Interviewer: The target is an RNA-binding protein from Pseudoalteromonas, possibly just one domain, and the binder is a 93-residue minibinder.

Target sequence: MRALLCFFVLTIAGSSQAATTVFQCEKNGIAIFSQFPCDENAKEVNIKTPNIAQTQKNTLDSVDNYLTIQKIDREITEHQQAIKKLKETFAKNKQKINYMTQDSANRMGANSIADAIAQRTDELKSYFKPQINSHEKQIKTLSALKDDLRQQSGP

Starting design: WIIKFPEPKDEETQKIAIRVIINYILRVILQVLKSAKKKGNPKVTRQLRKLLKRLKKINKKSQKAKNPRGRKRIMRLLKKIPKELRRILRQIL

Computed backbone of the complex, before any changes:
């Protein structure tokens, strides 16, 4: 049955190479993969032949899940950067409000500089707070989706 | 990465070989992608993501291949993937 003709072999292809015996070797921390032992410490990587279709589906699902998690992480980062910029703009405008002149307070019809500052600060908060809250809500939703995807892929 | 690809003449063995090879390479690329992201190499990470998506496309084409000529074309596309992976990994050595 074969061994002497292994370089001519359809039946060997059905037994050895069709079963995809592959060896993993490590060199300088980088994995090298070969159909033959590539060094004395080559580690055999086995893939169960009877469940090949299901094994591939599981692998593809793991790939899709990982790629989706990476996309979610990028989206979360974008929302965090938007919040950072909104808070920076708020702080700059608040600083301008804090140094309001008496003349500006009088033009507002305010009873005092403190009252004018409070009024302007409330207006500023009403403008920025809904935008920051929207981003925070999106982050919360995306984080929950990411956690759910991690549970589906196991550890 | 050096992968020696089998050349079975039987249609069912050829289909199985293509599926098994694709699954193997998908796992390898995913493992390397996770390592490259952990080390903070964004250029290599981007290249590996593109390679992984390309392999997913080859998998979809392989499922639509109806004859031996189509499957041989899939094998030619698959042989390019380990070459590209090796080129990407040289950037971190």
């Amino acid at each position: 049955m074969r061994a002497l003709l292994c370089f001519f072999v359809l039946t060997i292809a059905g037994s050895s190479q069709a079963a995809t015996t592959v060896f993993q070797c490590e060199k300088n921390g980088i994995a090298i993969f070969s159909q033959f032992p590539c060094d004395e410490n080559a580690k055999e990587v086995n893939i169960k032949t009877p469940n090949i279709a299901q094994t591939q589906k599981n692998t593809l699902d793991s790939v899709d899940n990982y790629l989706t998690i990476q996309k979610i992480d990028r989206e979360i980062t974008e929302h965090q950067q938007a919040i950072k910029k909104l808070k920076e703009t708020f702080a700059k405008n608040k600083q301008k409000i804090n140094y309001m002149t008496q003349d500006s307070a009088n033009r507002m019809g305010a009873n005092s500089i403190a009252d004018a500052i409070a009024q302007r600060t409330d207006e500023l908060k009403s403008y920025f707070k809904p935008q920051i809250n929207s981003h925070e809500k999106q982050i919360k939703t995306l984080s929950a989706l990411k956690d759910d995807l991690r549970q589906q892929s196991g550890p | 990465w050096i992968i020696k690809f089998p050349e079975p003449k039987d249609e069912e063995t050829q289909k199985i070989a293509i599926r098994v090879i694709i699954n193997y390479i998908l796992r390898v690329i995913l493992q390397v992608l996770k390592s490259a992201k952990k080390k903070g190499n964004p250029k290599v990470t981007r290249q590996l993501r593109k390679l992984l998506k390309r392999l997913k496309k080859i998998n979809k084409k392989s499922q639509k291949a109806k004859n031996p000529r189509g499957r041989k074309r899939i094998m030619r596309l698959l042989k390019k993937i380990p070459k590209e992976l090796r080129r990407i990994l040289r950037q971190i050595l």

How does this design sit?

Designer: Its first two helices lie along a target helix. The first covers the target's Ile52, Thr59, Leu60, Val63 and Tyr66 and reaches Phe33 on a target strand, while the second meets the target's Gln56, Asp64 and Leu67. All structures and binding effects here are computed, not measured.

Interviewer: The first candidate changes the binder by Arg19Ser + Tyr24Leu. What happens?

Designer: Arg19 rests on the target's Ile52, and Tyr24 on its Phe33. The pair is predicted to impair binding, and no reliable pose emerges. Both replacements are smaller, so lost packing is a plausible cause. The starting design remains the running best.

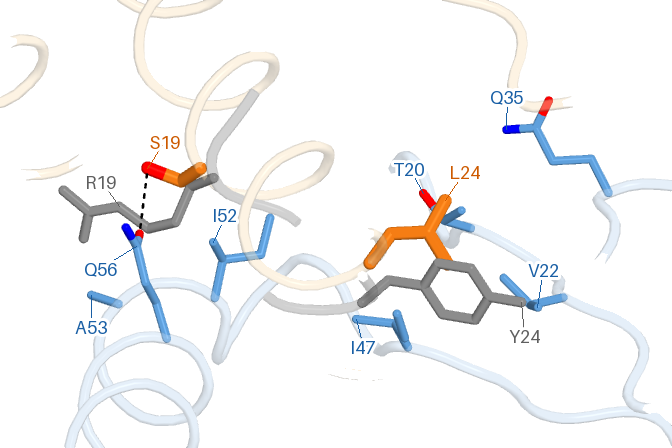
Tyr24Leu and Arg19Ser near target residues including Val22, Ile52 and Gln56, with old side chains gray, new ones orange and the target's residues blue. Only one of the repeated predictions is pictured each time, with dashes for its possible hydrogen bonds; the description keeps to bonds found in a majority of the models.

Interviewer: What about Lys4Asn + Leu30Met?

Designer: Lys4 has no steady partner, while Leu30 lies against the target's Ser62, Val63 and Tyr66. The modelled interaction gets weaker, with no dependable placement. Flexible methionine may fit that patch less well than leucine, though either change could be responsible.

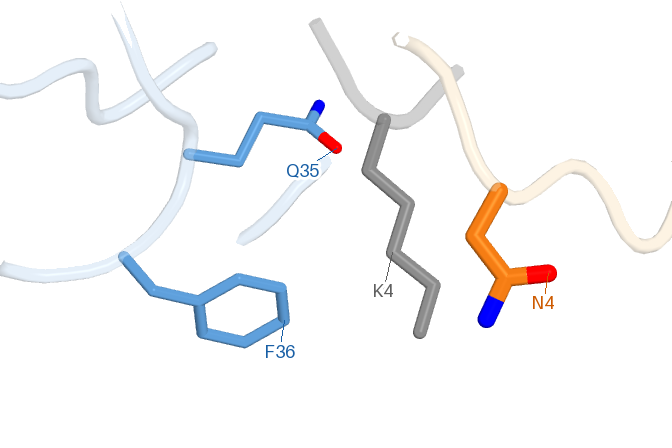
Lys4Asn laid onto the earlier pose, near the target's Gln35 and Phe36.

Interviewer: And Val20Leu + Arg49Glu?

Designer: Val20 touches the target's Ile52. Arg49 contacts its Leu67, close to the like charge of its Arg74. This candidate outperforms in silico and becomes the running best. Glu49 forms a salt bridge with that arginine and meets the target's Tyr66, Leu67 and Gln70, while Leu20 reaches the target's Phe33 and Val45. Turning repulsion into attraction and extending a hydrophobic side chain could both contribute.

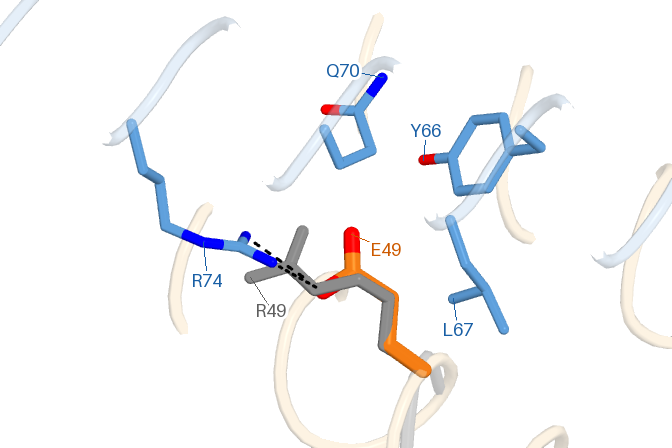
Arg49Glu by the target's Tyr66, Leu67, Gln70 and Arg74, with the old binder laid onto the new pose.

Interviewer: How does Ile3Leu + Asn59Leu fare?

Designer: Ile3, on the binder's strand, contacts the target's Phe33, and Asn59 hydrogen-bonds to the target's Gln56. The result is a predicted loss, so neither change is kept. The pose is uncertain, but a leucine side chain cannot supply that hydrogen bond, which may matter.

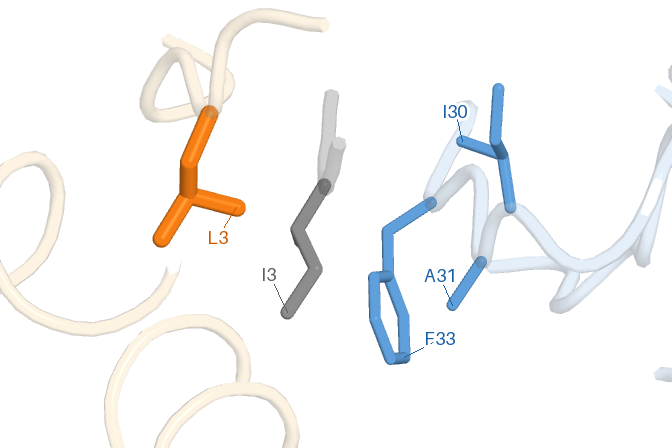
Ile3Leu laid onto the earlier pose, beside the target's Ile30, Ala31 and Phe33.

Interviewer: Suppose Ile3Leu comes with Pro6Ile instead?

Designer: Ile3 sits against the target's Phe33, which Pro6 only grazes. Predicted binding is essentially level, and the running best stands. The pose shifts, and neither new residue holds a steady contact. Leucine seems tolerable at position 3, casting more suspicion on Asn59Leu.

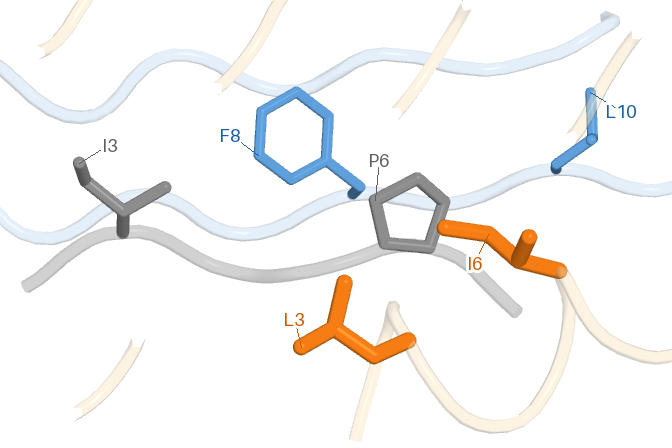
Pro6Ile and Ile3Leu with the target's Phe8 and Leu10, the old binder laid onto the new pose.

Interviewer: What comes of Ile16Leu + Ile21Lys?

Designer: Ile16 leans on the target's Ile47, and Ile21 on its Phe33. Together the changes are predicted to diminish binding sharply and are dropped. No convincing pose remains. Placing charged lysine in a hydrophobic contact is the likelier problem, although the pairing leaves that unproven.

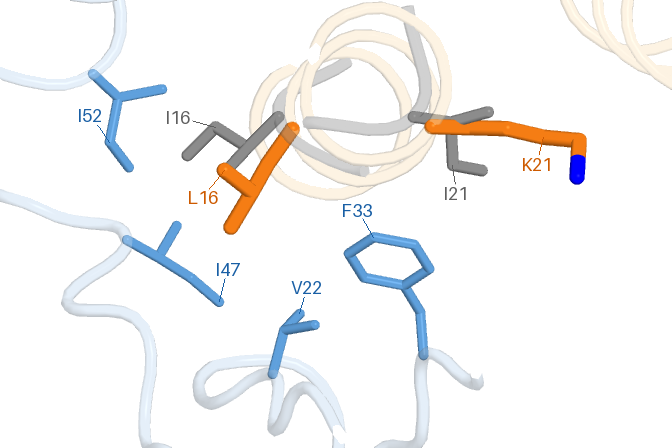
Ile16Leu and Ile21Lys laid onto the earlier pose, near the target's Val22, Phe33, Ile47 and Ile52.

Interviewer: Next is Asp10Glu + Lys37Glu.

Designer: Asp10 lacks a stable contact. Lys37 hydrogen-bonds to the target's Gln70 and forms a salt bridge with its Asp73. The modelled interaction is about as strong as before, so neither is adopted. Glu10 brushes the target's Ala19. Glu37 hydrogen-bonds to the target's Tyr66 and Gln70, perhaps offsetting the like charge it now presents to Asp73.

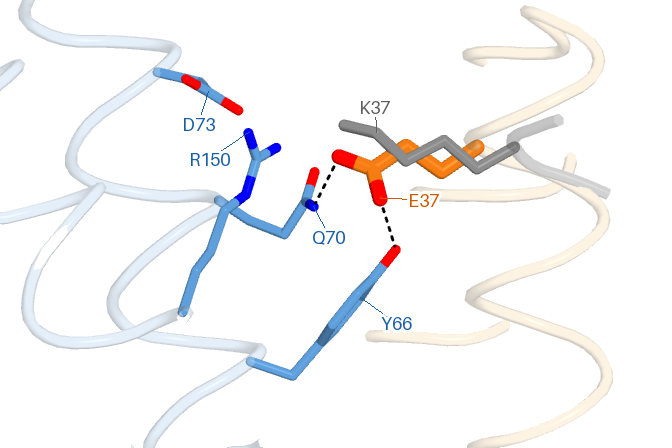
Lys37Glu with the target's Tyr66, Gln70, Asp73 and Arg150.

Interviewer: What does Tyr24Asp + Arg46Asn do?

Designer: Tyr24 covers the target's Ala31 and Phe33, and Arg46 sits near the target's similarly charged Arg74. This is a large predicted loss, and the pair is discarded. The binder finds no trustworthy position. Removing a repulsion seems unlikely to hurt, so I suspect the exchange of an aromatic ring for a charge on a hydrophobic surface. The earlier candidate lacking Tyr24 fits that reading.

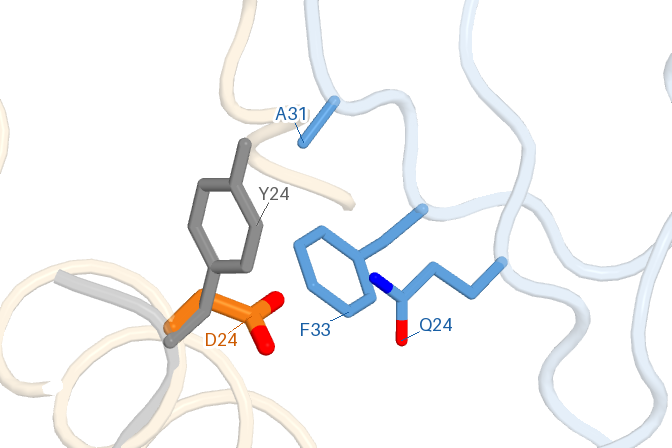
Tyr24Asp laid onto the earlier pose, by the target's Gln24, Ala31 and Phe33.

Interviewer: And Ala17Met + Leu52Phe?

Designer: Ala17 makes no lasting contact, and Leu52 touches the target's Val63. These are predicted to boost binding, and both join the running best. Met17 reaches the target's Val22 and Ser34, while Phe52 spreads across the target's Leu60, Val63, Asp64 and Leu67. The larger side chains probably bury more surface, though their shares cannot be separated. The binder's Asn23 also moves its hydrogen bond from the target's Thr59 to Gln56.

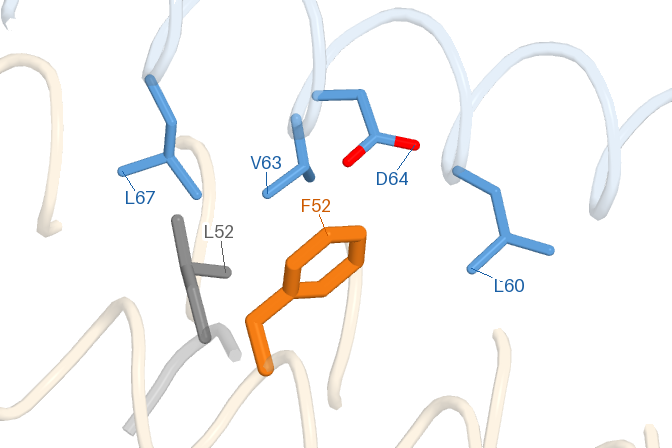
Leu52Phe with the target's Leu60, Val63, Asp64 and Leu67.

Interviewer: How about Ile3Leu + Lys4Thr?

Designer: Ile3 now just skims the target's Ala31. Lys4 makes a backbone hydrogen bond with that alanine and rests on the target's Ile32. Little changes in silico, and the running best stays. Leu3 touches the target strand lightly, and Thr4 settles on its Phe33, possibly replacing the lost contacts with a comparable one.

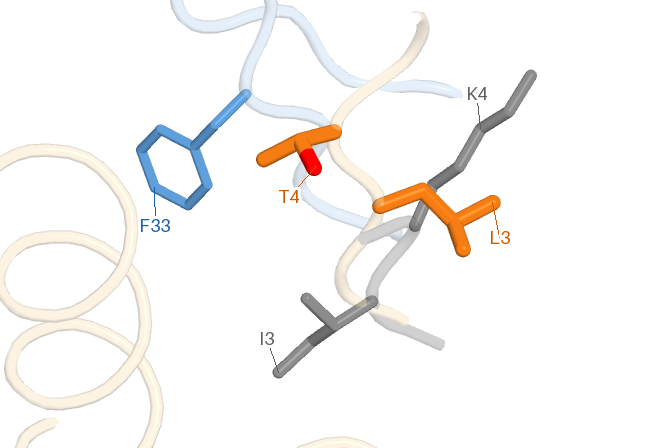
Lys4Thr and Ile3Leu by the target's Phe33, with the old binder laid onto the new pose.

Interviewer: What follows from Glu12Gln + Thr45Asn?

Designer: Glu12 has no regular partner, and Thr45 lightly touches the target's Leu67 and Gln70. The prediction is neutral, so these are left behind. Gln12 grazes the target's Thr20, and Asn45 hydrogen-bonds to its Gln70. An exposed hydrogen bond may add little, since water offers a similar one.

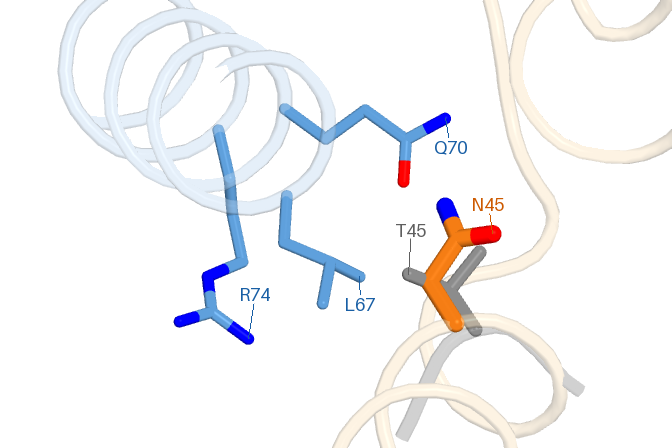
Thr45Asn near the target's Leu67, Gln70 and Arg74.

Interviewer: Then Leu33Ile + Phe52Leu?

Designer: Leu33 lies on the target's Tyr66 and Leu67, and Phe52 spans its Leu60, Val63, Asp64 and Leu67. The candidate roughly matches the running best in silico without replacing it. The pose shifts, leaving Ile33 on the target's Tyr66 and Leu52 on its Val63 and Tyr66. Hydrogen bonds to the target's Gln56 give way to others with its Tyr66 and Gln70, which may compensate. Phenylalanine therefore looks dispensable here.

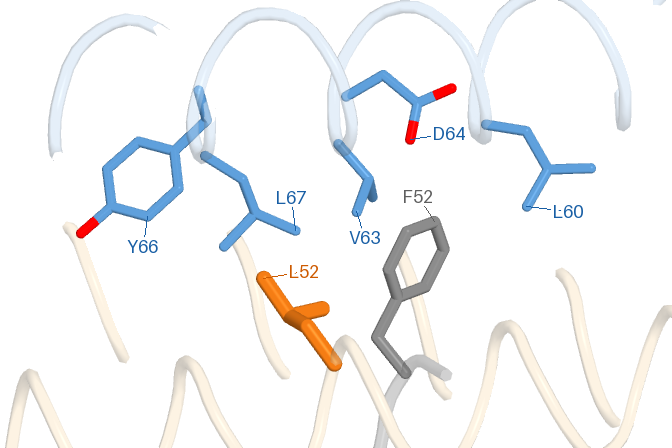
Phe52Leu with the target's Leu60, Val63, Asp64, Tyr66 and Leu67.

Interviewer: Where does Leu26Phe + Lys37Glu lead?

Designer: Leu26 sits on the target's Thr59 and Leu60, and Lys37 now rests on its Tyr66. The candidate underperforms in silico and is set aside. Phe26 keeps the same partners, and Glu37 touches the target's Tyr66 and Gln70, so the contacts offer no clear explanation. Since Lys37Glu appears earlier in a neutral pair, the bulkier ring is a tentative suspect.

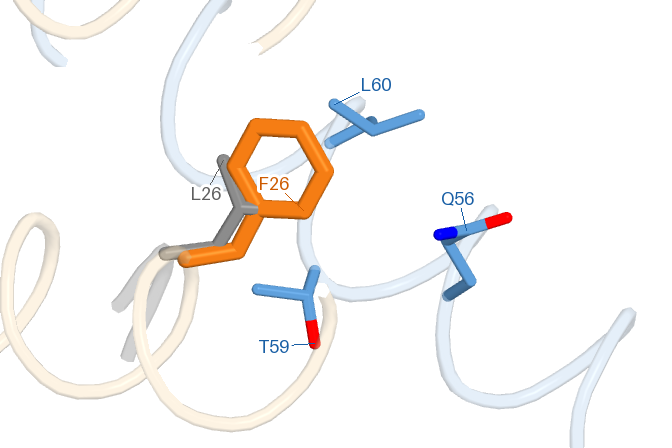
Leu26Phe beside the target's Gln56, Thr59 and Leu60.

Interviewer: What about Pro6Ile + Ile16Leu?

Designer: Pro6 has only a glancing contact with the target's Phe33, and Ile16 lies against its Ile47. The modelled interaction gets stronger, making this the running best. Ile6 forms a backbone hydrogen bond with the target's Phe33, as does the binder's Lys4, and Leu16 meets the target's Thr20, Val22 and Asn46. Replacing proline frees a backbone NH and may help the strands pair. Neither change brings a predicted gain in its earlier pairing, so context seems important.

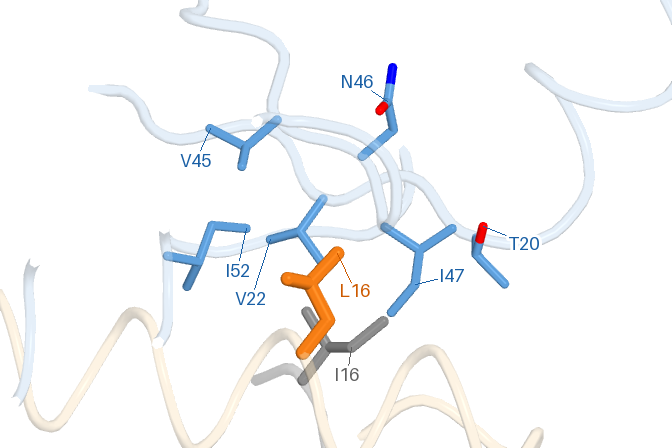
Ile16Leu among the target's Thr20, Val22, Val45, Asn46, Ile47 and Ile52.

Interviewer: And Asp10Asn + Ile88Val?

Designer: Asp10 now hydrogen-bonds to the target's Gln35, while Ile88, in the binder's third helix, has no steady target contact. Predicted binding hardly moves, and the running best is retained. Asn10 merely brushes the target's Ala19, and Val88 stays off the interface. The hydrogen bonds from the binder's Asp10 and Ile6 both disappear, suggesting neither is essential.

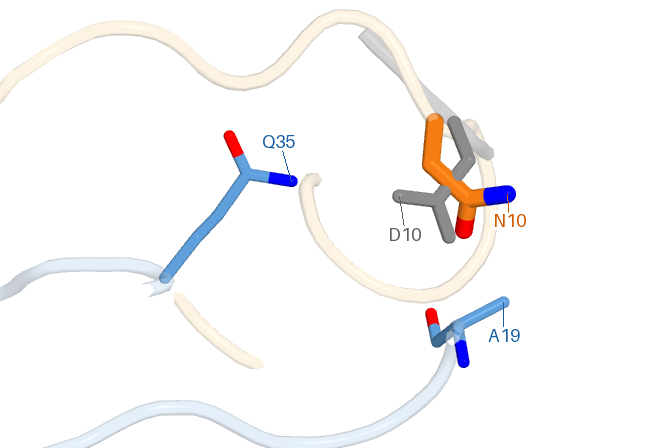
Asp10Asn near the target's Ala19 and Gln35.

Interviewer: What happens with Ile2Gly + Leu33Ala?

Designer: Ile2 makes a backbone hydrogen bond with the target's Ala31, and Leu33 contacts its Tyr66 and Leu67. The pair is predicted to improve binding and is carried forward. Gly2 preserves the backbone bond, and Ala33 still touches the target's Tyr66. The binder's Leu26, Thr45 and Arg46 gain contacts with the target's Val63, Gln70 and Arg74, respectively. Less bulk may let the helices settle closer, but neither change is isolated.

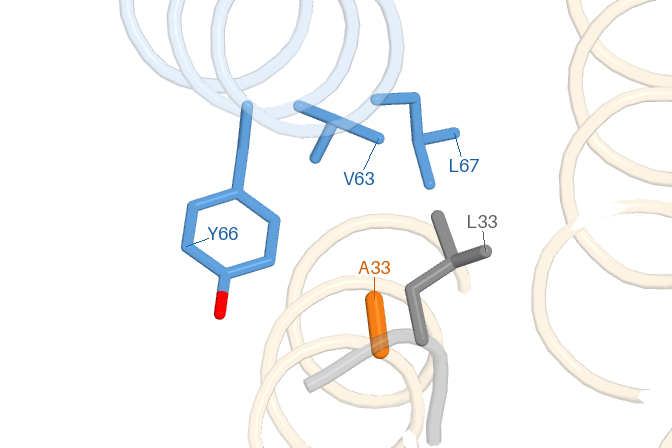
Leu33Ala with the target's Val63, Tyr66 and Leu67.

Interviewer: Which design is best overall?

Designer: That last candidate, which carries Ile2Gly + Pro6Ile + Ile16Leu + Ala17Met + Val20Leu + Leu33Ala + Arg49Glu + Leu52Phe. It far outperforms the start in silico, with a confidently modelled interface.

Final design: WGIKFIEPKDEETQKLMIRLIINYILRVILQVAKSAKKKGNPKVTRQLEKLFKRLKKINKKSQKAKNPRGRKRIMRLLKKIPKELRRILRQIL

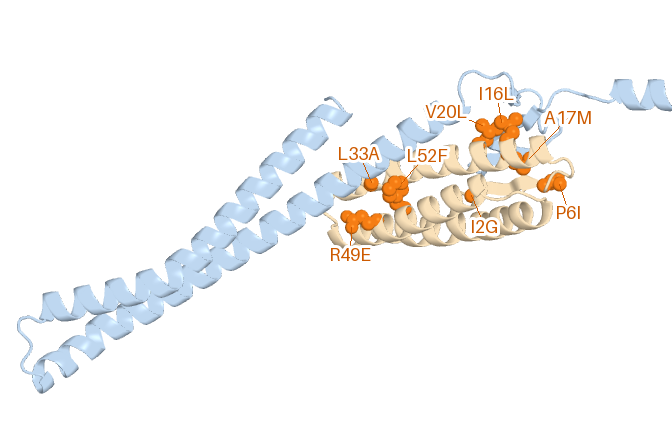
The whole final complex, with the target pale blue, the binder pale orange and side chains that differ from the start as orange spheres.

Interviewer: So what does this target want from a binder?

Designer: The predictions favor covering both its strands and its helix, though the paired changes leave individual contributions uncertain. The target's Val22, Phe33 and Val45 suit hydrophobic side chains, supplied by the binder's Leu16, Met17, Leu20, Ile21 and Tyr24. Binder positions 2 and 4 add backbone pairing with the target's Ala31 and Phe33.

Along the target's Leu60, Val63, Tyr66 and Leu67, the predictions favor leucines at binder positions 26 and 30, phenylalanine or leucine at 52, and allow a small residue at 33. Polar partners complete the fit: the binder's Arg19, Asn23 and Asn59 for the target's Gln56, Lys56 for its Asp64, and Glu49 for its Arg74. The modelled losses argue against charges at binder positions 21 and 24 and, more tentatively, against a ring at 26 or a nonpolar side chain at 59.